Fitting a nanobody to an acidic protein surface

A carboxylate on a protein surface is comfortable in water, and a binder that covers it must replace that water with hydrogen bond donors or a positive charge. The site considered here, on the gamma-glutamylcyclotransferase AIG2-like domain-containing protein of a Planctomycetia bacterium, poses this problem repeatedly. Its helices and loops mix glutamates and an aspartate with tyrosines, small nonpolar residues and arginines.

Target sequence: MPAPPRHLFVYGTLRPALASGESRRLIHGLHVTGNATVPGRLYDLGDYPGLTAGHGLVHGDVLEIDQPERLTALDAYEECGGPQPLFYREQAVATFPDGQCLPVWIYRYGQSIQNAQLLPHGDYARQWKAARG

Starting nanobody (VHH) sequence: QVQLVESGGGLVQAGGSLRLSCAASGSNPEAWAMGWYRQAPGKQRELVATILSNGRRLYADSVKGRFTISRDNAKNTVYLQMNSLKPEDTAVYYCRHVVYEGDGAEFYWGQGTQVTVSS

Backbone model:
Amino acid sequence: MPAPPRHLFVYGTLRPALASGESRRLIHGLHVTGNATVPGRLYDLGDYPGLTAGHGLVHGDVLEIDQPERLTALDAYEECGGPQPLFYREQAVATFPDGQCLPVWIYRYGQSIQNAQLLPHGDYARQWKAARG
Amino acid sequence: QVQLVESGGGLVQAGGSLRLSCAASGSNPEAWAMGWYRQAPGKQRELVATILSNGRRLYADSVKGRFTISRDNAKNTVYLQMNSLKPEDTAVYYCRHVVYEGDGAEFYWGQGTQVTVSS
Repeated sequence: MPAPPRHLFVYGTLRPALASGESRRLIHGLHVTGNATVPGRLYDLGDYPGLTAGHGLVHGDVLEIDQPERLTALDAYEECGGPQPLFYREQAVATFPDGQCLPVWIYRYGQSIQNAQLLPHGDYARQWKAARG
Repeated sequence: QVQLVESGGGLVQAGGSLRLSCAASGSNPEAWAMGWYRQAPGKQRELVATILSNGRRLYADSVKGRFTISRDNAKNTVYLQMNSLKPEDTAVYYCRHVVYEGDGAEFYWGQGTQVTVSS
């Protein structure tokens, strides 16, 4: 059995450039490996984005997880518990600009996207800058 | 020694409204991630709504458009406005406070308040 990923791909409120309050505290001290993409579709859910399966690329950052308790806290932040989780933590493969691949954890949105805006560019940082500009 | 005091539950007819309150004391202001969970008899406790210290709000799909979470920082109190109530909203509603410290999370729960929605 392969070892579980030691890295986390973040694409929304946990991205270092976008993090504030709880999310900044949750990622504080983690090494940022670099920018990368994962396969999927990205939706704007109002106060945060959600990644779903499908055609496309989602842009984000790869963080190295320092210890297991960090994932427990991140799971709590992403509301991964209960019978209808808001997010699911799943494995994916991140691709860096040089073509290297890395196994990562991701948080996949687990509820309805029926009323959510698709972000065709797959990059929440672009959406964030547009809203502030 | 975080303390959570819940109020506002009760009996209401379907289509009606209730407002729950959760007053917090003893917490660090930057740790004011607060939310509401509910548990019906024989079911698992599930998320209803959470508000983060930066004002971001998260809702379960089952309550979007009907419930609104808000916070009054001067009173250290979080509210859940529940509109268009349905019998399936019947549950004990628990206030939860979460402190995110470094590499972990600490959870604090209230004792719960009963909401009963009659058909």

All structures and outcomes here are computed predictions, and no binding has been measured. Residues are numbered sequentially along each chain, without an antibody numbering scheme.

In the starting model, the nanobody's second binding loop, CDR2, lies against target S20, E22 and D47. Its third loop, CDR3, reaches helical target residues including L26, R70 and Y77, while binder Y37, T50 and R96 converge on target E79. Each round mutates the template, meaning the best design so far.

Round 1 makes S53H in CDR2, where the serine hydrogen bonds to target E22 through both backbone and side chain. The binder bearing S53H is predicted to underperform the template by a wide margin. It has no reliable modelled placement on the target, so any explanation is an inference from the original contacts. A histidine ring probably cannot sit as close to the carboxylate as a small hydroxyl does.

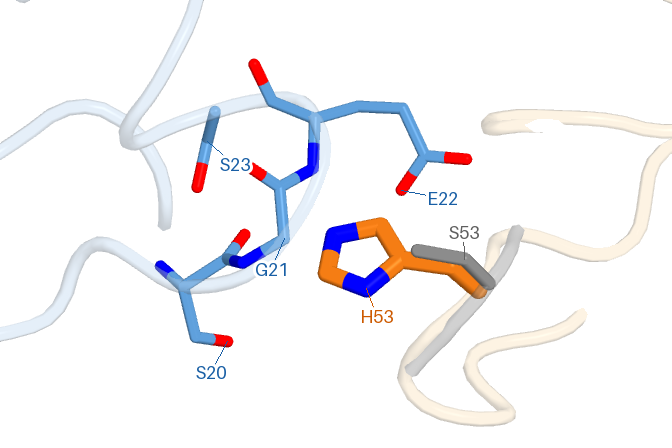
S53H near target S20, G21 and E22, with the old side chain in gray, the new one in orange and target residues in blue. Throughout, dashed lines are the polar contacts of just the one model drawn; the discussion ignores those that don't recur across predictions.

Round 2 tests R96K in CDR3, at an arginine that forms a salt bridge with target E79. In the computed evaluation, the mutation hurts binding severely. Lysine keeps the positive charge, so charge alone appears insufficient. Arginine reaches farther, and its flat guanidinium group may meet the carboxylate at an angle that lysine cannot reproduce.

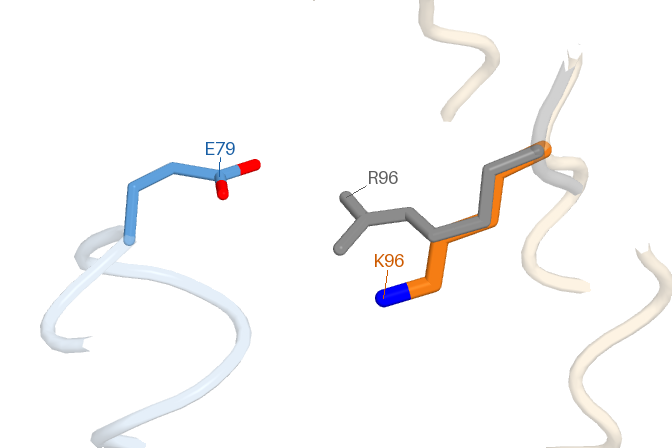
R96K beside target E79.

Round 3 combines R57Y in CDR2 with A105D in CDR3. Binder R57 makes a backbone hydrogen bond and a salt bridge with target D47, while binder A105 rests on target A73. The double mutant is expected to stick far less well than the template. Removing a positive charge near an aspartate could be costly, as could pressing a carboxylate against a methyl group, but the effects cannot be separated.

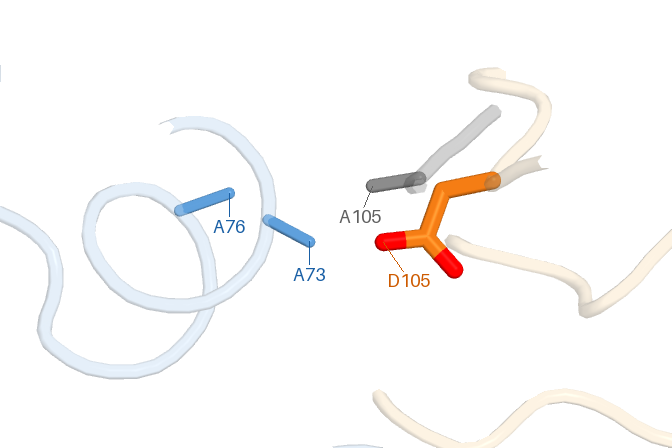
A105D with target A73 and A76.

Round 4 introduces R56N in CDR2, replacing an arginine that lies against target T13 and D47. On this prediction, R56N would make binding much weaker. The short, neutral asparagine probably fails to fill the same space, and it offers no charge to complement the target's aspartate.

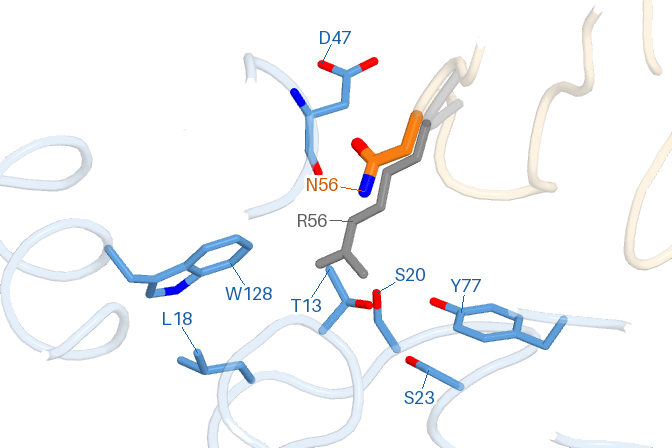
R56N among target T13, S20, D47, Y77 and W128.

Round 5 changes neighbouring CDR2 residues with N54F and G55L. The asparagine hydrogen bonds to target S20, and the glycine only grazes target D47. In the model, this binder falls far short of the template. Phenylalanine has no side-chain donor or acceptor, and the added bulk at either position may distort the loop, although neither mutation can be blamed individually.

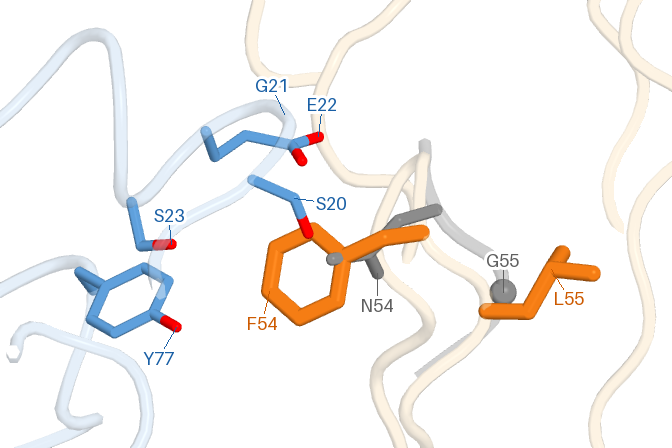
N54F and G55L near target S20, E22 and Y77.

Round 6 pairs E30N in CDR1 with D103G in CDR3. Binder E30 has no consistent partner on the target. Binder D103 sits against target Q67 and R70, hydrogen bonding to the former and, backbone to backbone, to the latter, with the like charge of target E69 nearby. Evaluated together, the mutations greatly harm predicted binding. Glycine may loosen CDR3, or the CDR1 change may act indirectly; the contacts do not settle the matter.

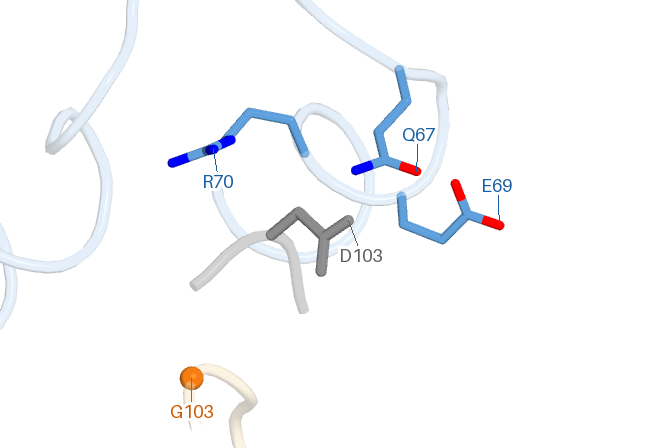
D103G with target Q67, E69 and R70.

Round 7 returns to the binder arginine that touches target T13 and D47, now with R56Y. The mutant is modelled as holding the target much more poorly than the template does. Tyrosine is large, so the result with asparagine is unlikely to reflect size alone. A rigid, neutral ring seems a poor substitute for a flexible, charged chain.

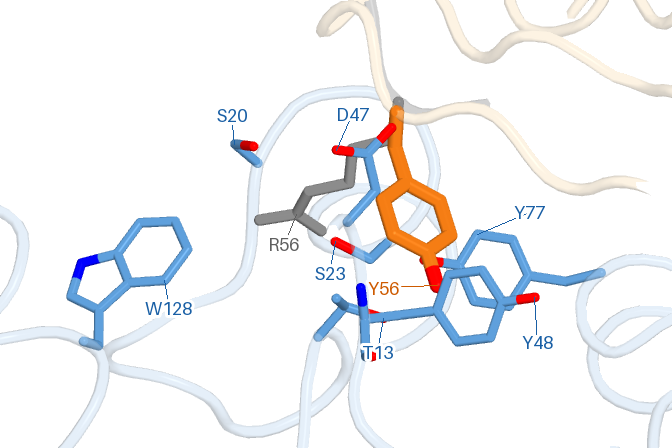
R56Y among target T13, D47, Y48, Y77 and W128.

Round 8 makes Y100L in CDR3, where the tyrosine nestles against target E22, L26 and Y77. The prediction is that Y100L would weaken binding sharply. Leucine is hydrophobic but shorter and branched, and it probably cannot span these helical residues as a broad ring does.

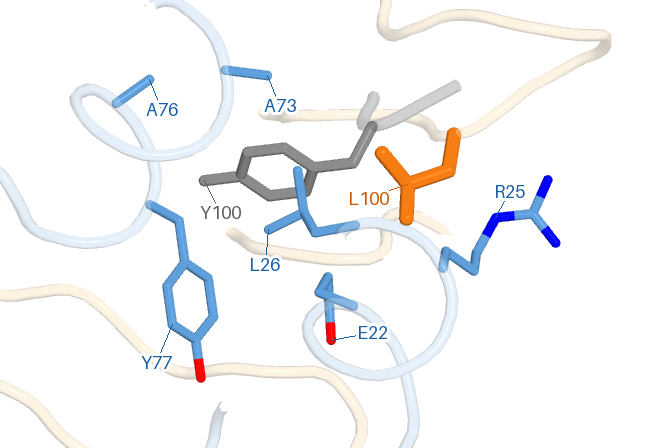
Y100L facing target E22, L26, A76 and Y77.

Round 9 tries Y100D at the same tyrosine, over the same target patch. The binder bearing Y100D performs far below the template in the prediction. Aspartate gives up the ring and would bring a negative charge toward target E22, so lost packing and repulsion are both plausible causes.

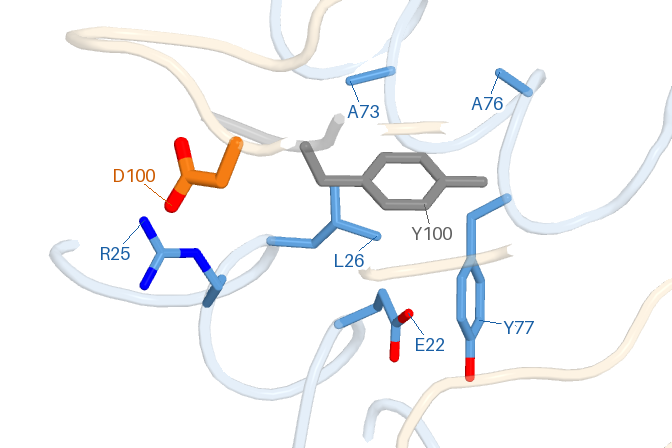
Y100D facing target E22, R25, L26 and Y77.

Round 10 revisits the binder serine that hydrogen bonds to target E22, with S53Y. When binding is computed, the mutation proves very damaging. Tyrosine retains a hydroxyl but carries it at the far end of a ring. Together with the histidine result, this suggests that the position needs a donor close to the backbone and has little room to spare.

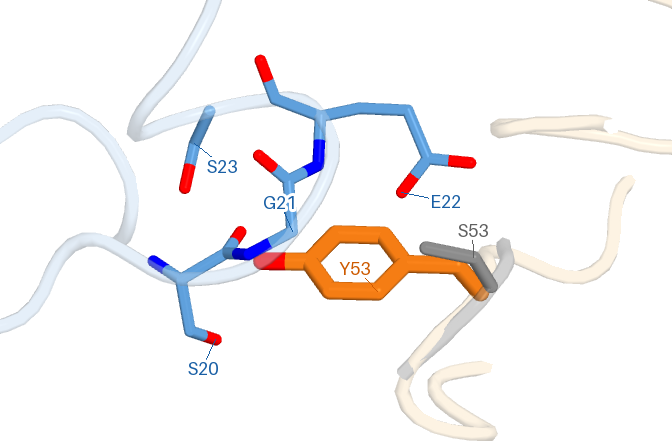
S53Y near target S20, G21, E22 and S23.

Round 11 tests R56L, placing a purely aliphatic side chain where the arginine meets target T13 and D47. This binder is predicted to adhere far more weakly than the template. An amide, an aromatic ring and a hydrocarbon have all fared badly here, which points to arginine's combination of reach and positive charge. The starting design remains the template.

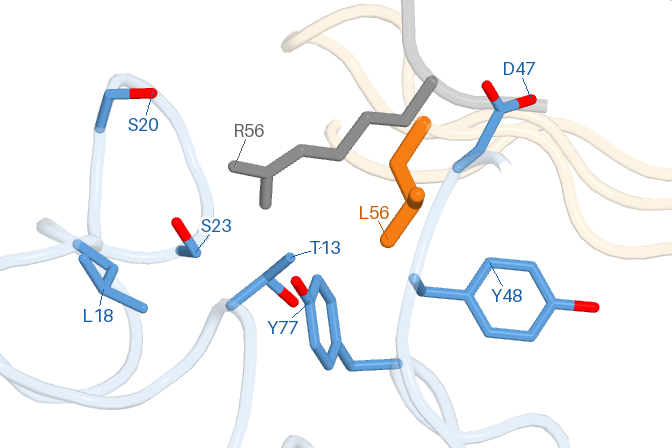
R56L among target T13, L18, D47, Y48 and Y77.

Round 12 makes G102S in CDR3, at a glycine that only brushes target R25 and R70. On this prediction, G102S would make binding stronger, and the mutant becomes the template. The serine itself makes just glancing contact with target Q67, E69 and R70. Elsewhere, binder Y100 gains packing against target A76, while binder D103 loses its hydrogen bonds to target Q67 and R70 and its close approach to the charge of target E69. The benefit may therefore come from a small resettling of the loop.

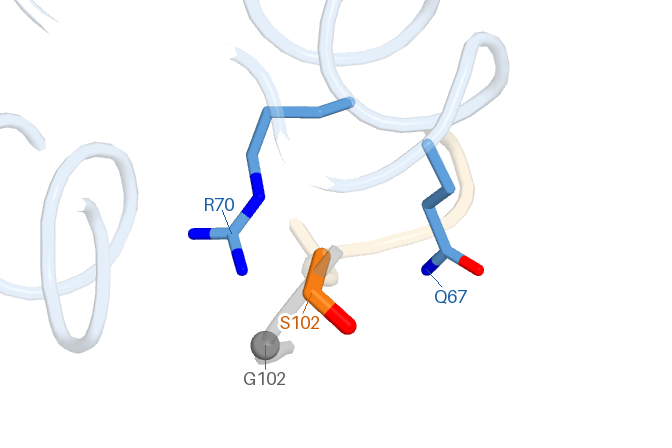
G102S beside target Q67 and R70.

Round 13 introduces R57I in CDR2, at the arginine that engages target D47 by a backbone hydrogen bond and a salt bridge. The binder bearing R57I is computed to trail the template badly and is set aside. Like the earlier tyrosine, isoleucine removes a positive charge, but its branched shape could also disturb the backbone that meets the target. The loss cannot be assigned to the salt bridge with any certainty.

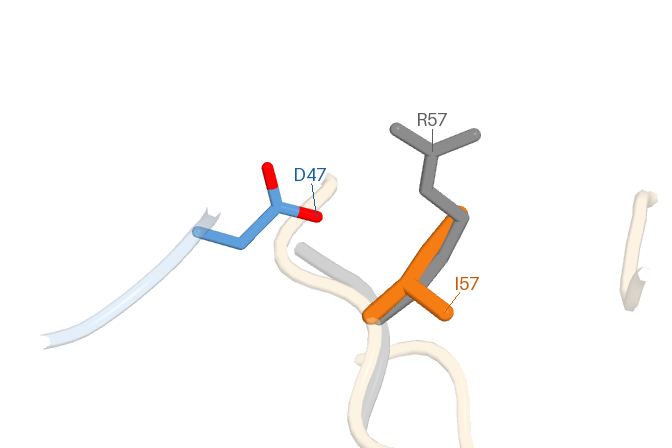
R57I beside target D47.

Round 14 tests Y100R, at a tyrosine that now covers target E22, L26, A76 and Y77. In the modelled evaluation, the mutation hurts binding greatly, so the tyrosine stays. Arginine might in principle pair with target E22, but much of this patch is nonpolar and target R25 is close. All three replacements are consistent with a preference for an aromatic ring.

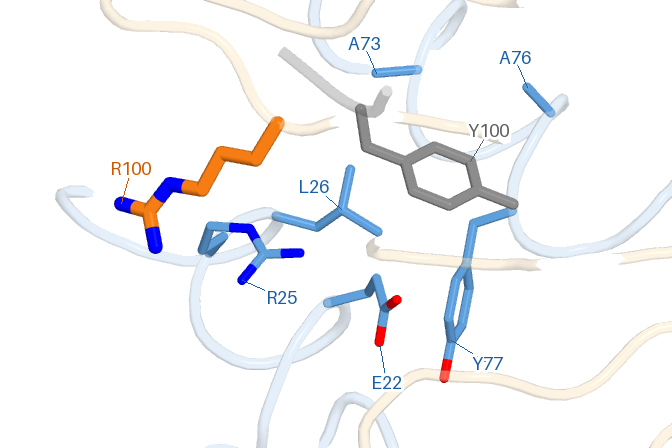
Y100R facing target E22, R25, L26, A76 and Y77.

Round 15 combines G55N in CDR2 with S102I in CDR3. The glycine lightly touches target D47, and the serine skims target Q67, E69 and R70. The double mutant is predicted to stick better than the template, and both mutations are carried forward. Binder I102 now packs against target R70, plausibly along the hydrocarbon part of that side chain, whereas binder N55 still hardly meets target D47. The new packing is a tempting explanation, but neither mutation is tested alone. Binder R57 also loses its salt bridge to target D47, so that ion pair appears dispensable in this setting.

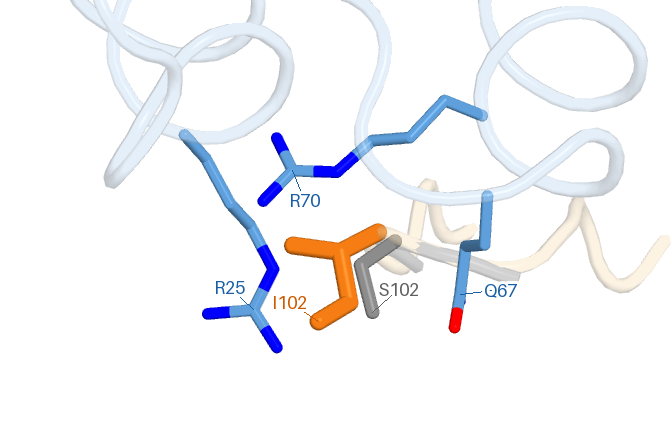
S102I with target R25, Q67 and R70.

Round 16 makes L58R in CDR2, where the leucine lies against target Y48 and L86. By this prediction, L58R would strengthen binding, and it is kept. The arginine preserves the leucine's contacts while adding a hydrogen bond to the backbone of target Y77 and a salt bridge with target E79. Its hydrocarbon stem probably does the work of the leucine, leaving the charged tip to reach polar partners. Binder L47 also gains contact with target L86, and binder D103 with target E69.

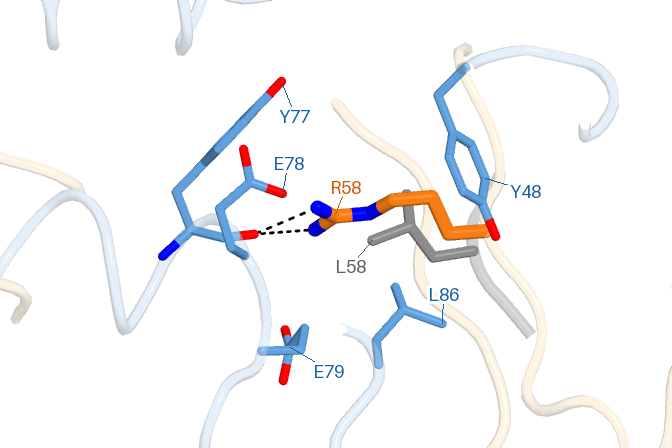
L58R among target Y48, Y77, E79 and L86.

The best design overall carries G55N, L58R and G102I relative to the start. Its predicted binding is far better than that of the starting nanobody, and its interface is modelled with confidence.

Final sequence: QVQLVESGGGLVQAGGSLRLSCAASGSNPEAWAMGWYRQAPGKQRELVATILSNNRRRYADSVKGRFTISRDNAKNTVYLQMNSLKPEDTAVYYCRHVVYEIDGAEFYWGQGTQVTVSS

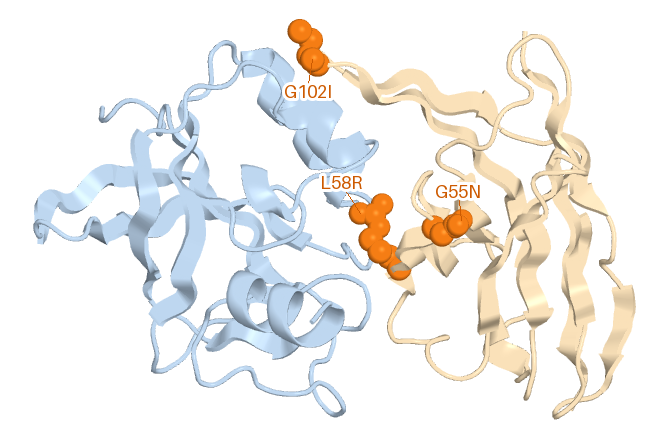
The whole final complex, with the target in pale blue, the binder in pale orange and the side chains that differ from the start as orange spheres.

The predictions favor a binder that meets this target's carboxylates with well-placed donors. Target E79 takes arginines at binder positions 58 and 96, supported by the hydroxyl of binder Y37. Target E22 suits a small serine at binder position 53, beside the hydrogen bond from binder N54 to target S20. Around target D47, arginine is preferred at binder positions 56 and 57, although the latter ends up bonding through its backbone. On the helices, the models favor an aromatic ring at binder position 100 and more than a glycine at 102, where isoleucine rests on target R70. The binder's framework completes the interface with contacts that no round probes, including Q44 and E46 on target P83, D61 on target Q111, and K64 on target Y109.

The same predictions argue against rings at binder position 53, lysine at 96, neutral replacements at 56 and 57, and nonaromatic residues at 100. They favor preserving the side chains that already fit closely, and making changes where a residue scarcely reaches the target or where a longer side chain can keep its packing and add a polar bond.